Engineer: What surface does the binder cover on this target, a carboxypeptidase regulatory-like domain-containing protein from Planctopirus?

Analyst: It covers a face of strands and a neighbouring proline-rich loop. All structures and outcomes here are computed, so they are plausible but untested.

Engineer: The target sequence is: MGCSGASDTPDLGQVTGVITKGTTPVTNATIVFTPEGEKSGAAATGRTNDQGEYSLTYTGGLKGAPVGMSKVKIVIEELSTDESKPVPPPVMYLPEKSAAVISGENVINFDLAGIKPKAE

The starting design, a 91-residue minibinder, is: SARERRRRRLRRRLKRLAVRFLEENPEYSEELRRARSERALDRALRKHFAFMRLDFLFWKYKNGFNYPFSVLQEEDGFVRFMREVVRENFQ

Co-folded model of the target and the binder:
Amino acid sequence: MGCSGASDTPDLGQVTGVITKGTTPVTNATIVFTPEGEKSGAAATGRTNDQGEYSLTYTGGLKGAPVGMSKVKIVIEELSTDESKPVPPPVMYLPEKSAAVISGENVINFDLAGIKPKAE
Amino acid sequence: SARERRRRRLRRRLKRLAVRFLEENPEYSEELRRARSERALDRALRKHFAFMRLDFLFWKYKNGFNYPFSVLQEEDGFVRFMREVVRENFQ
């Protein structure tokens, strides 16, 4: 771990939540929080489980996401054990409203039913 | 085996696509080319993992590679794959 100063890690809040499409959990999604005004490109990411639940991990394996506002990107991609068979294209959802992360615990849910996908 | 040969062919095709991806995205490739050690290259790849993987995922599909490659879904697998691409083509 290269360290050039006291700390470059921002304050982190713990983020969990559920991604649904209507009442159906979305179990094959990657979610990315990008801090607004971020100059370095660091992000927090997570993947949904079989219940559509996610938790975020920040760069370097730290739990959480930077405190403040983040833009959110949700990408659905087909998982397959057979790499020789084609899969459908990935689909991106971009919620219009930024997510607010506070110090401590945050529960932030997303419903994709009202969001127009970007697959093109 | 035939399965293994097919998988190797798909991996080679995917590597060629990754080369073109990096050529078209210098914001990623310039930092990777400057890495002077395996440790520095590894750090740069992990720094860019979240966005680069997603950009490449859409890019490869747009360019006709619509097969899953499960190693790309995990950070360690993606980093190993892209390190090979960089070493073989950009250093």

What about histidine in place of Arg53 and alanine in place of Tyr67? The binder's Arg53 forms a salt bridge with target Glu77, and Tyr67 rests against target Ser84, Lys85 and Pro86.

Analyst: The pair is predicted to be harmful. His53 only grazes target Thr30, and Ala67 makes no lasting contact. Losing either the bridge or the ring could be responsible.

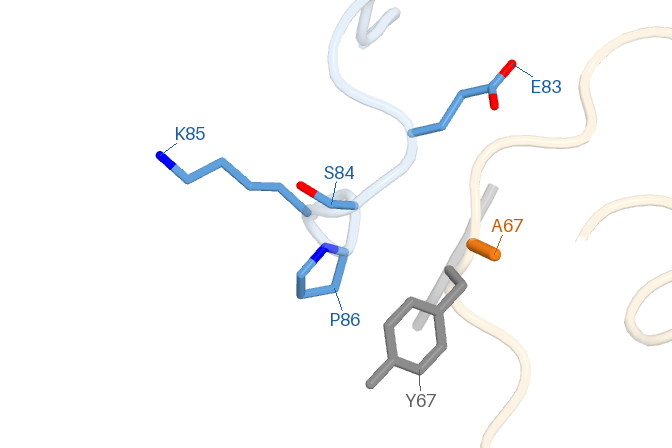
Alanine in place of Tyr67 near target Ser84, Lys85 and Pro86, with the old side chain gray, the new one orange and the target blue. Throughout, dashed lines are the polar contacts of just the one model drawn; the description keeps to bonds found in a majority of the models.

Engineer: And lysine in place of Leu57 with aspartate in place of Tyr61? In the binder's third helix, Leu57 touches target Glu77 and Pro90, while Tyr61 covers Pro88, Pro89 and Pro90.

Analyst: These are predicted to impair binding. Lys57 gains a salt bridge with Glu77 but leaves Pro90, and Asp61 loses Pro88. Charged groups probably suit these nonpolar rings poorly.

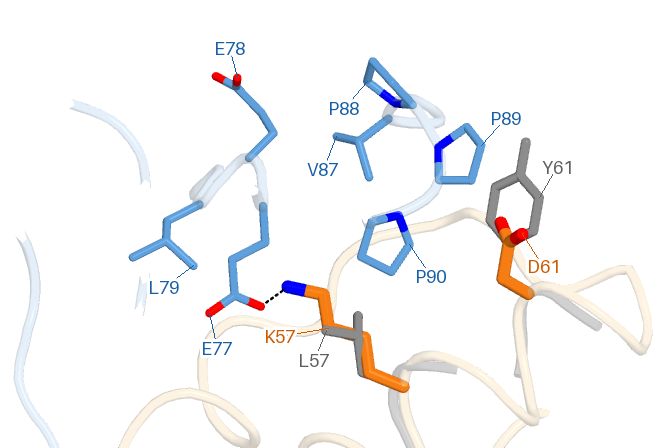
Lysine in place of Leu57 and aspartate in place of Tyr61, near target Glu77 and Pro88 to Pro90.

Engineer: Take histidine in place of Leu54, which meets target Val75, and glutamate in place of Tyr67, which lines the target's loop.

Analyst: That mutant is predicted to be very harmful. No reliable bound arrangement emerges, so contacts cannot explain it.

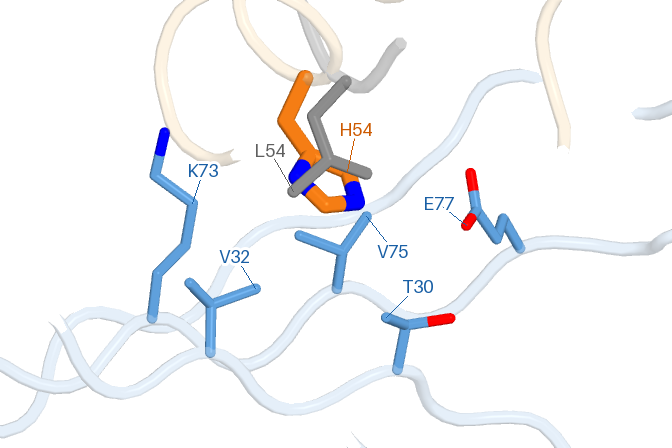
Histidine in place of Leu54, near target Val32 and Val75.

Engineer: What of valine in place of Asn66 and phenylalanine in place of Gln73, both in a binder loop? Asn66 makes a backbone hydrogen bond with target Val87, and Gln73 touches target Leu79.

Analyst: They are predicted to improve binding, and this mutant becomes the current lead. Val66 keeps the backbone bond and adds target Pro86, while Phe73 lies against target Arg47 and Leu79. Binder Tyr61 also gains a hydrogen bond to Val87's backbone. Added nonpolar contact may explain it, though neither mutation can take sole credit.

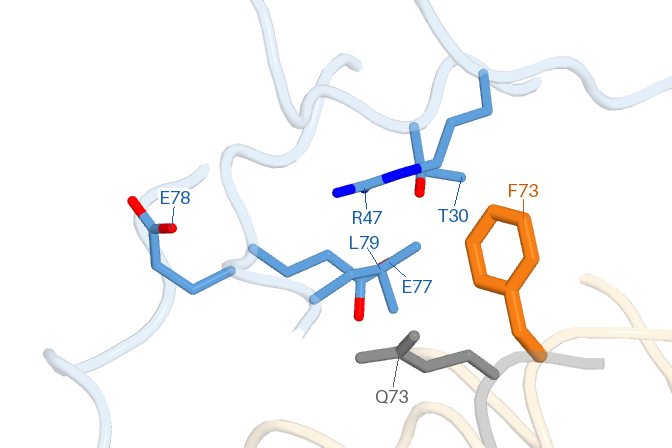
Phenylalanine in place of Gln73, near target Arg47 and Leu79.

Engineer: Consider leucine in place of Phe58 and threonine in place of Tyr61. Phe58 nestles among target Val75, Pro90, Val91, Met92 and Glu120, beside Tyr61 on the prolines.

Analyst: Together they are predicted to impair binding severely. Leu58 retains only Pro90 and Met92, and Thr61 loses Pro88 and the Val87 bond. The smaller side chains seem to leave this patch underfilled.

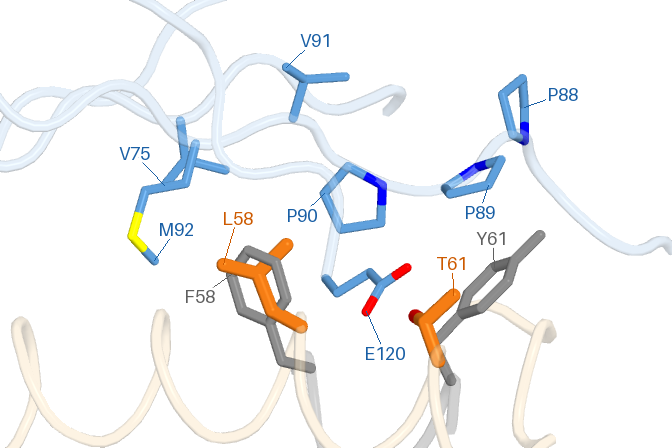
Leucine in place of Phe58 and threonine in place of Tyr61, near target Val75, Pro88 to Pro90 and Met92.

Engineer: How about lysine in place of Pro68? That binder loop residue sits against target Ser80, Glu83 and Val87.

Analyst: It is predicted to be harmful. Lys68 merely brushes those residues, with no salt bridge to Glu83. Proline's compact ring probably fits better and stiffens the loop.

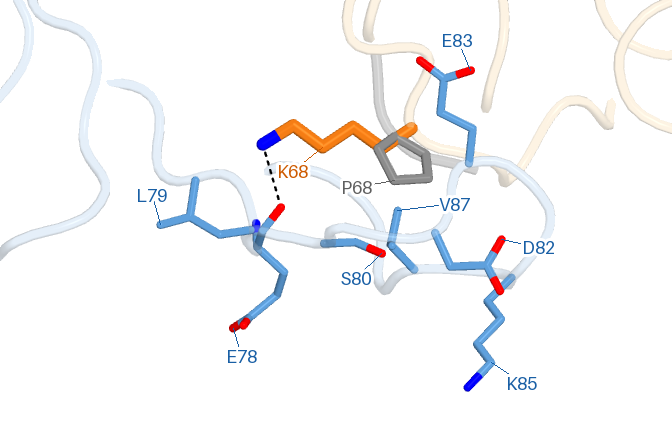
Lysine in place of Pro68, near target Ser80, Glu83 and Val87.

Engineer: And tryptophan in place of Phe58, on the patch around target Val75 and Met92?

Analyst: This mutation alone is predicted to be very harmful. Trp58 loses target Val75 and Val91, and binder Tyr61 loses its Val87 bond. The larger ring apparently cannot settle where phenylalanine does.

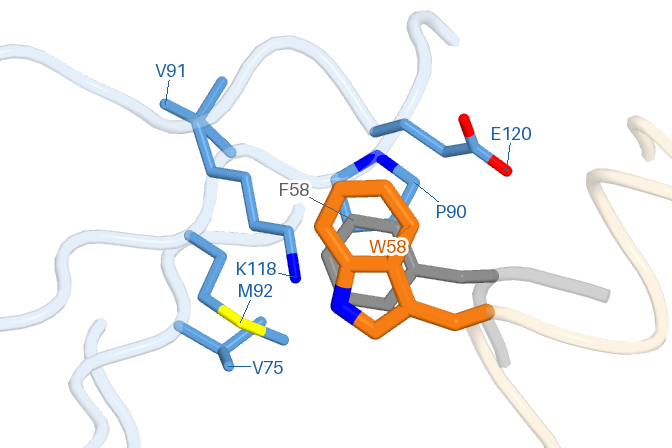
Tryptophan in place of Phe58, near target Val75, Pro90, Val91 and Met92.

Engineer: Suppose we put histidine in place of Leu54, against target Val75, with asparagine in place of Val71, which skims target Glu83.

Analyst: The pair is predicted to impair binding greatly. His54 touches target Val32 and Val75, while Asn71 has no stable partner. Both mutants containing His54 fare badly, suggesting that a polar ring is unwelcome between valines, though neither isolates it.

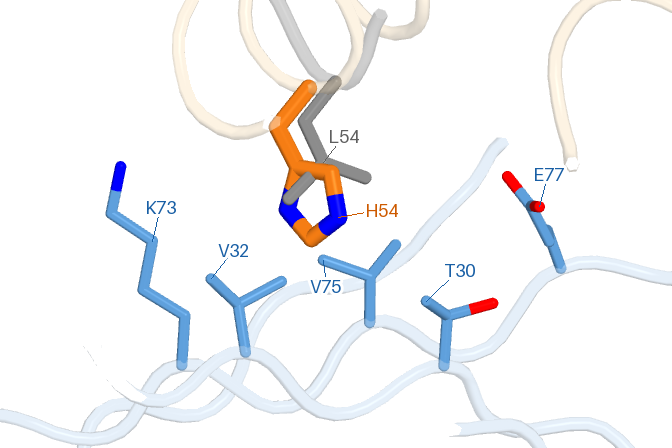
Histidine in place of Leu54, beside target Val32, Lys73 and Val75.

Engineer: What about methionine in place of Arg46, a third-helix residue that hardly reaches target Thr59?

Analyst: The mutation is predicted to be harmful. Met46 is just as marginal a partner for Thr59, so the contacts give no clear reason.

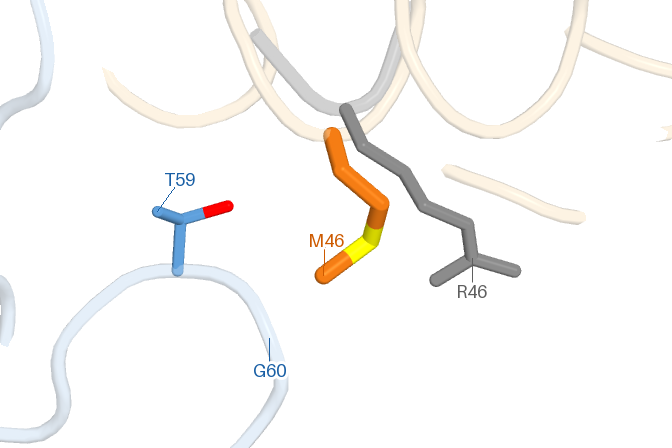
Methionine in place of Arg46, near target Thr59 and Gly60.

Engineer: Now take tyrosine in place of Lys47 and histidine in place of Glu75. The binder's Lys47 shares a backbone hydrogen bond with target Ala42, and its fourth-helix Glu75 grazes target Thr59 and Gly60.

Analyst: They are predicted to impair binding. Tyr47 leans on Ala42 without that bond, and His75 holds no steady contact. Either loss might matter.

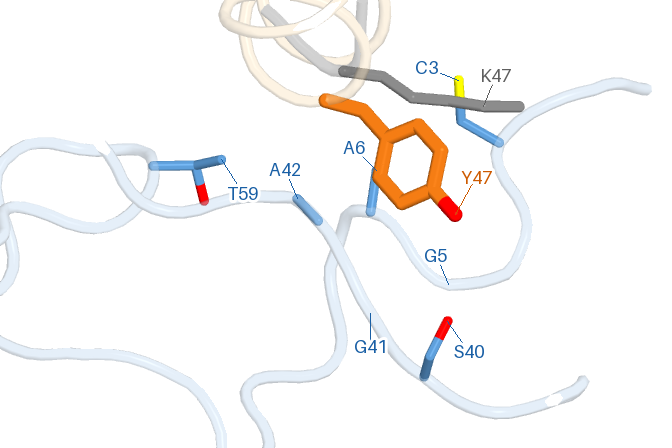
Tyrosine in place of Lys47, near target Gly41 and Ala42.

Engineer: And glutamate in place of Tyr61, on the target's prolines, with glutamine in place of Glu75, at the edge of target Thr59?

Analyst: This mutant is predicted to be harmful. Gln75 touches as lightly as before, but Glu61 gives up target Pro88 and the Val87 bond, making the missing ring the likelier cause.

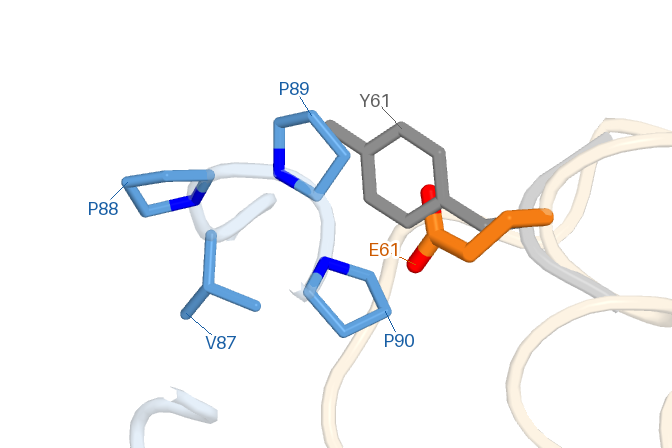
Glutamate in place of Tyr61, near target Val87 to Pro90.

Engineer: What happens with isoleucine in place of Leu57, which contacts target Glu77 and Pro90?

Analyst: It is predicted to be helpful and joins the current lead. Ile57 itself touches both more lightly, but binder Leu54 gains target Val32 and binder Phe73 gains target Ser80. The altered branching may let neighbours seat better.

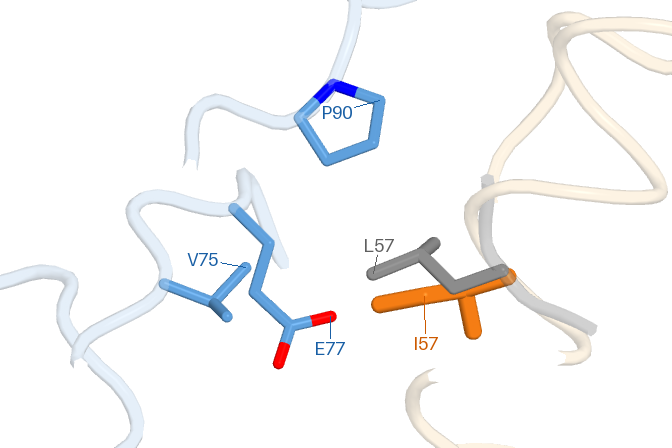
Isoleucine in place of Leu57, near target Val75, Glu77 and Pro90.

Engineer: How about isoleucine in place of Glu75? In the current lead, that glutamate hydrogen-bonds to target Thr59.

Analyst: The mutation is predicted to impair binding sharply. Ile75 cannot make that bond and finds no other partner. Since histidine and glutamine also appear in poorer mutants, the carboxylate itself probably matters.

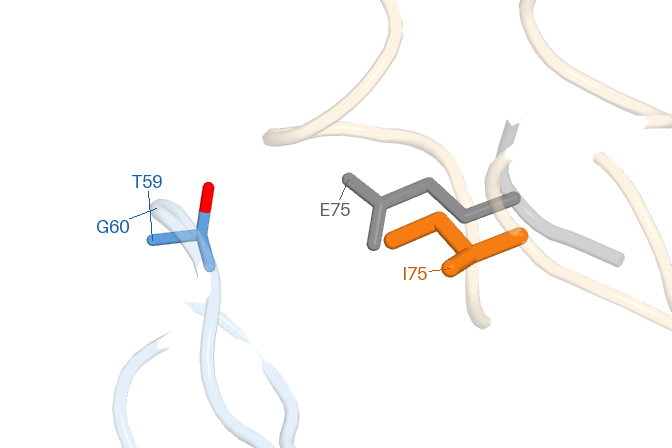
Isoleucine in place of Glu75, near target Thr59 and Gly60.

Engineer: Consider arginine in place of Tyr61 and tyrosine in place of Glu75, which hold the target's proline run and Thr59, respectively.

Analyst: They are predicted to be very harmful, and the binder shifts on the target. Arg61 keeps the Val87 bond but loses Pro88 and Pro90, while Tyr75 only brushes target Arg47. Weakening both anchors may allow the slip.

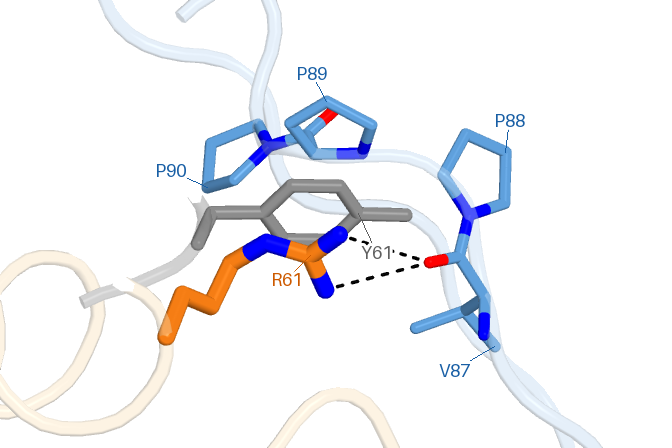
Arginine in place of Tyr61, near target Val87 to Pro90.

Engineer: What of asparagine in place of Phe51 and aspartate in place of Glu74? The binder's Phe51 lies on target Thr34 and Lys73, and Glu74 has no regular partner.

Analyst: This pair is predicted to improve binding greatly and becomes part of the current lead. Asn51 hydrogen-bonds to Thr34 and Lys73, and binder Ala50 gains target Val32. An amide plausibly suits these polar strand residues better than a phenyl ring. Asp74 makes no lasting contact, but its contribution cannot be separated out.

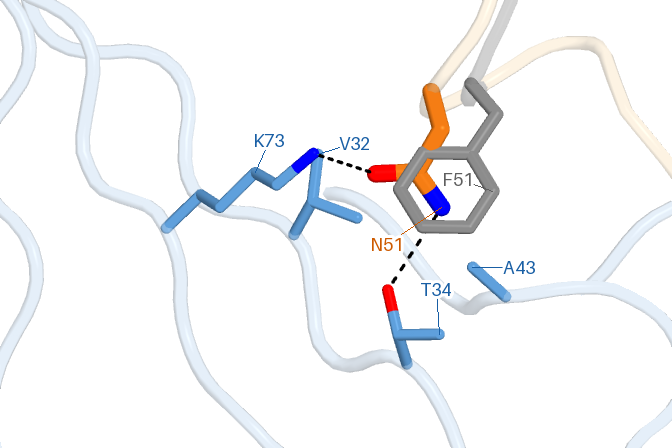
Asparagine in place of Phe51, near target Thr34 and Lys73.

Engineer: Take proline in place of Arg46, which skims target Ala42 and Thr59, with arginine in place of Tyr61, which spans target Val87 to Pro90.

Analyst: The mutant is predicted to be very harmful. Pro46 just grazes Ala42 and may distort its helix. Arg61 again bonds to Val87 but covers only Pro89, suggesting that the bond cannot replace the ring.

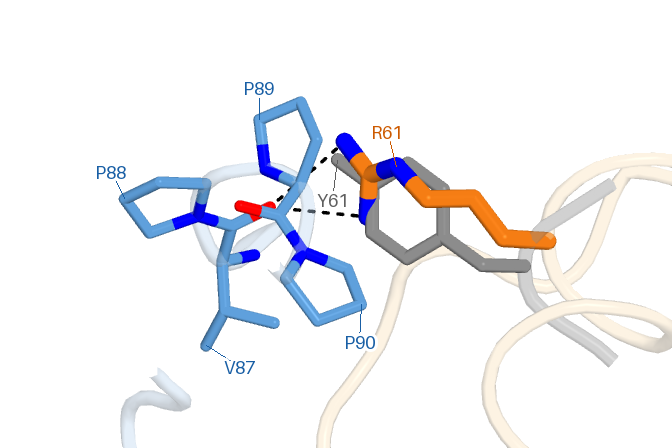
Arginine in place of Tyr61, beside target Val87, Pro88, Pro89 and Pro90.

Engineer: And methionine in place of Arg53, the salt-bridge partner of target Glu77, with serine in place of Val66, which rests on target Pro86?

Analyst: These are predicted to impair binding severely. Met53 loses the bridge, and Ser66 keeps its backbone bond to Val87 but leaves Pro86. Binder Lys60 pairs with Glu77 instead, apparently without making up for the losses.

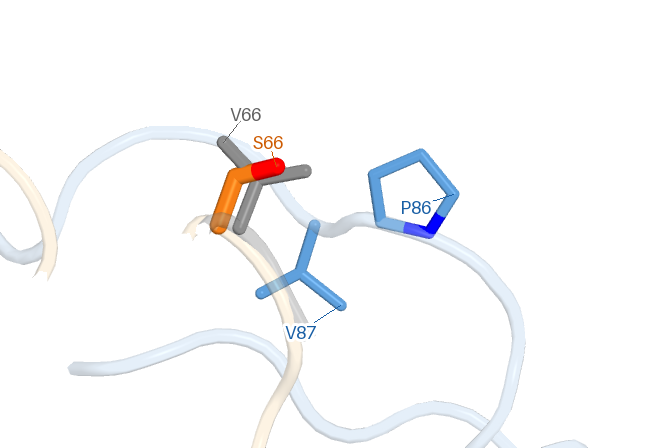
Serine in place of Val66, near target Pro86 and Val87.

Engineer: Which design comes out best overall?

Analyst: The current lead, carrying Asn51, Ile57, Val66, Phe73 and Asp74, is predicted to bind far better than the start, with a confidently modelled interface. Its sequence is: SARERRRRRLRRRLKRLAVRFLEENPEYSEELRRARSERALDRALRKHFANMRLDFIFWKYKNGFVYPFSVLFDEDGFVRFMREVVRENFQ

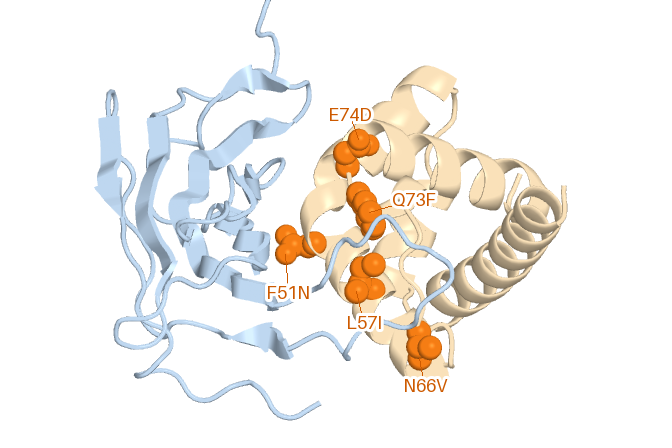
The final complex, with the target pale blue, the binder pale orange and side chains that differ from the start as orange spheres.

Engineer: So what does this target want from a binder?

Analyst: The predictions favor a closely fitted nonpolar centre. The binder's Leu54 meets target Val32 and Val75, Ile57 meets Pro90, Phe58 fills the patch by Met92, and Tyr61 covers the prolines while bonding to Val87's backbone. The binder's Val66, Tyr67, Pro68 and Phe73 add nonpolar contact along the target's loop from Leu79 to Val87.

Around that centre, they favor matched polar groups: binder Asn51 for target Thr34 and Lys73, binder Arg53 for target Glu77, and binder Glu75 for target Thr59.

The clearest things to avoid are tryptophan at binder position 58, lysine at 68, isoleucine at 75 and methionine at 46. Paired mutations also argue, less directly, against histidine at 54, losing Arg53, and small or charged side chains at 61.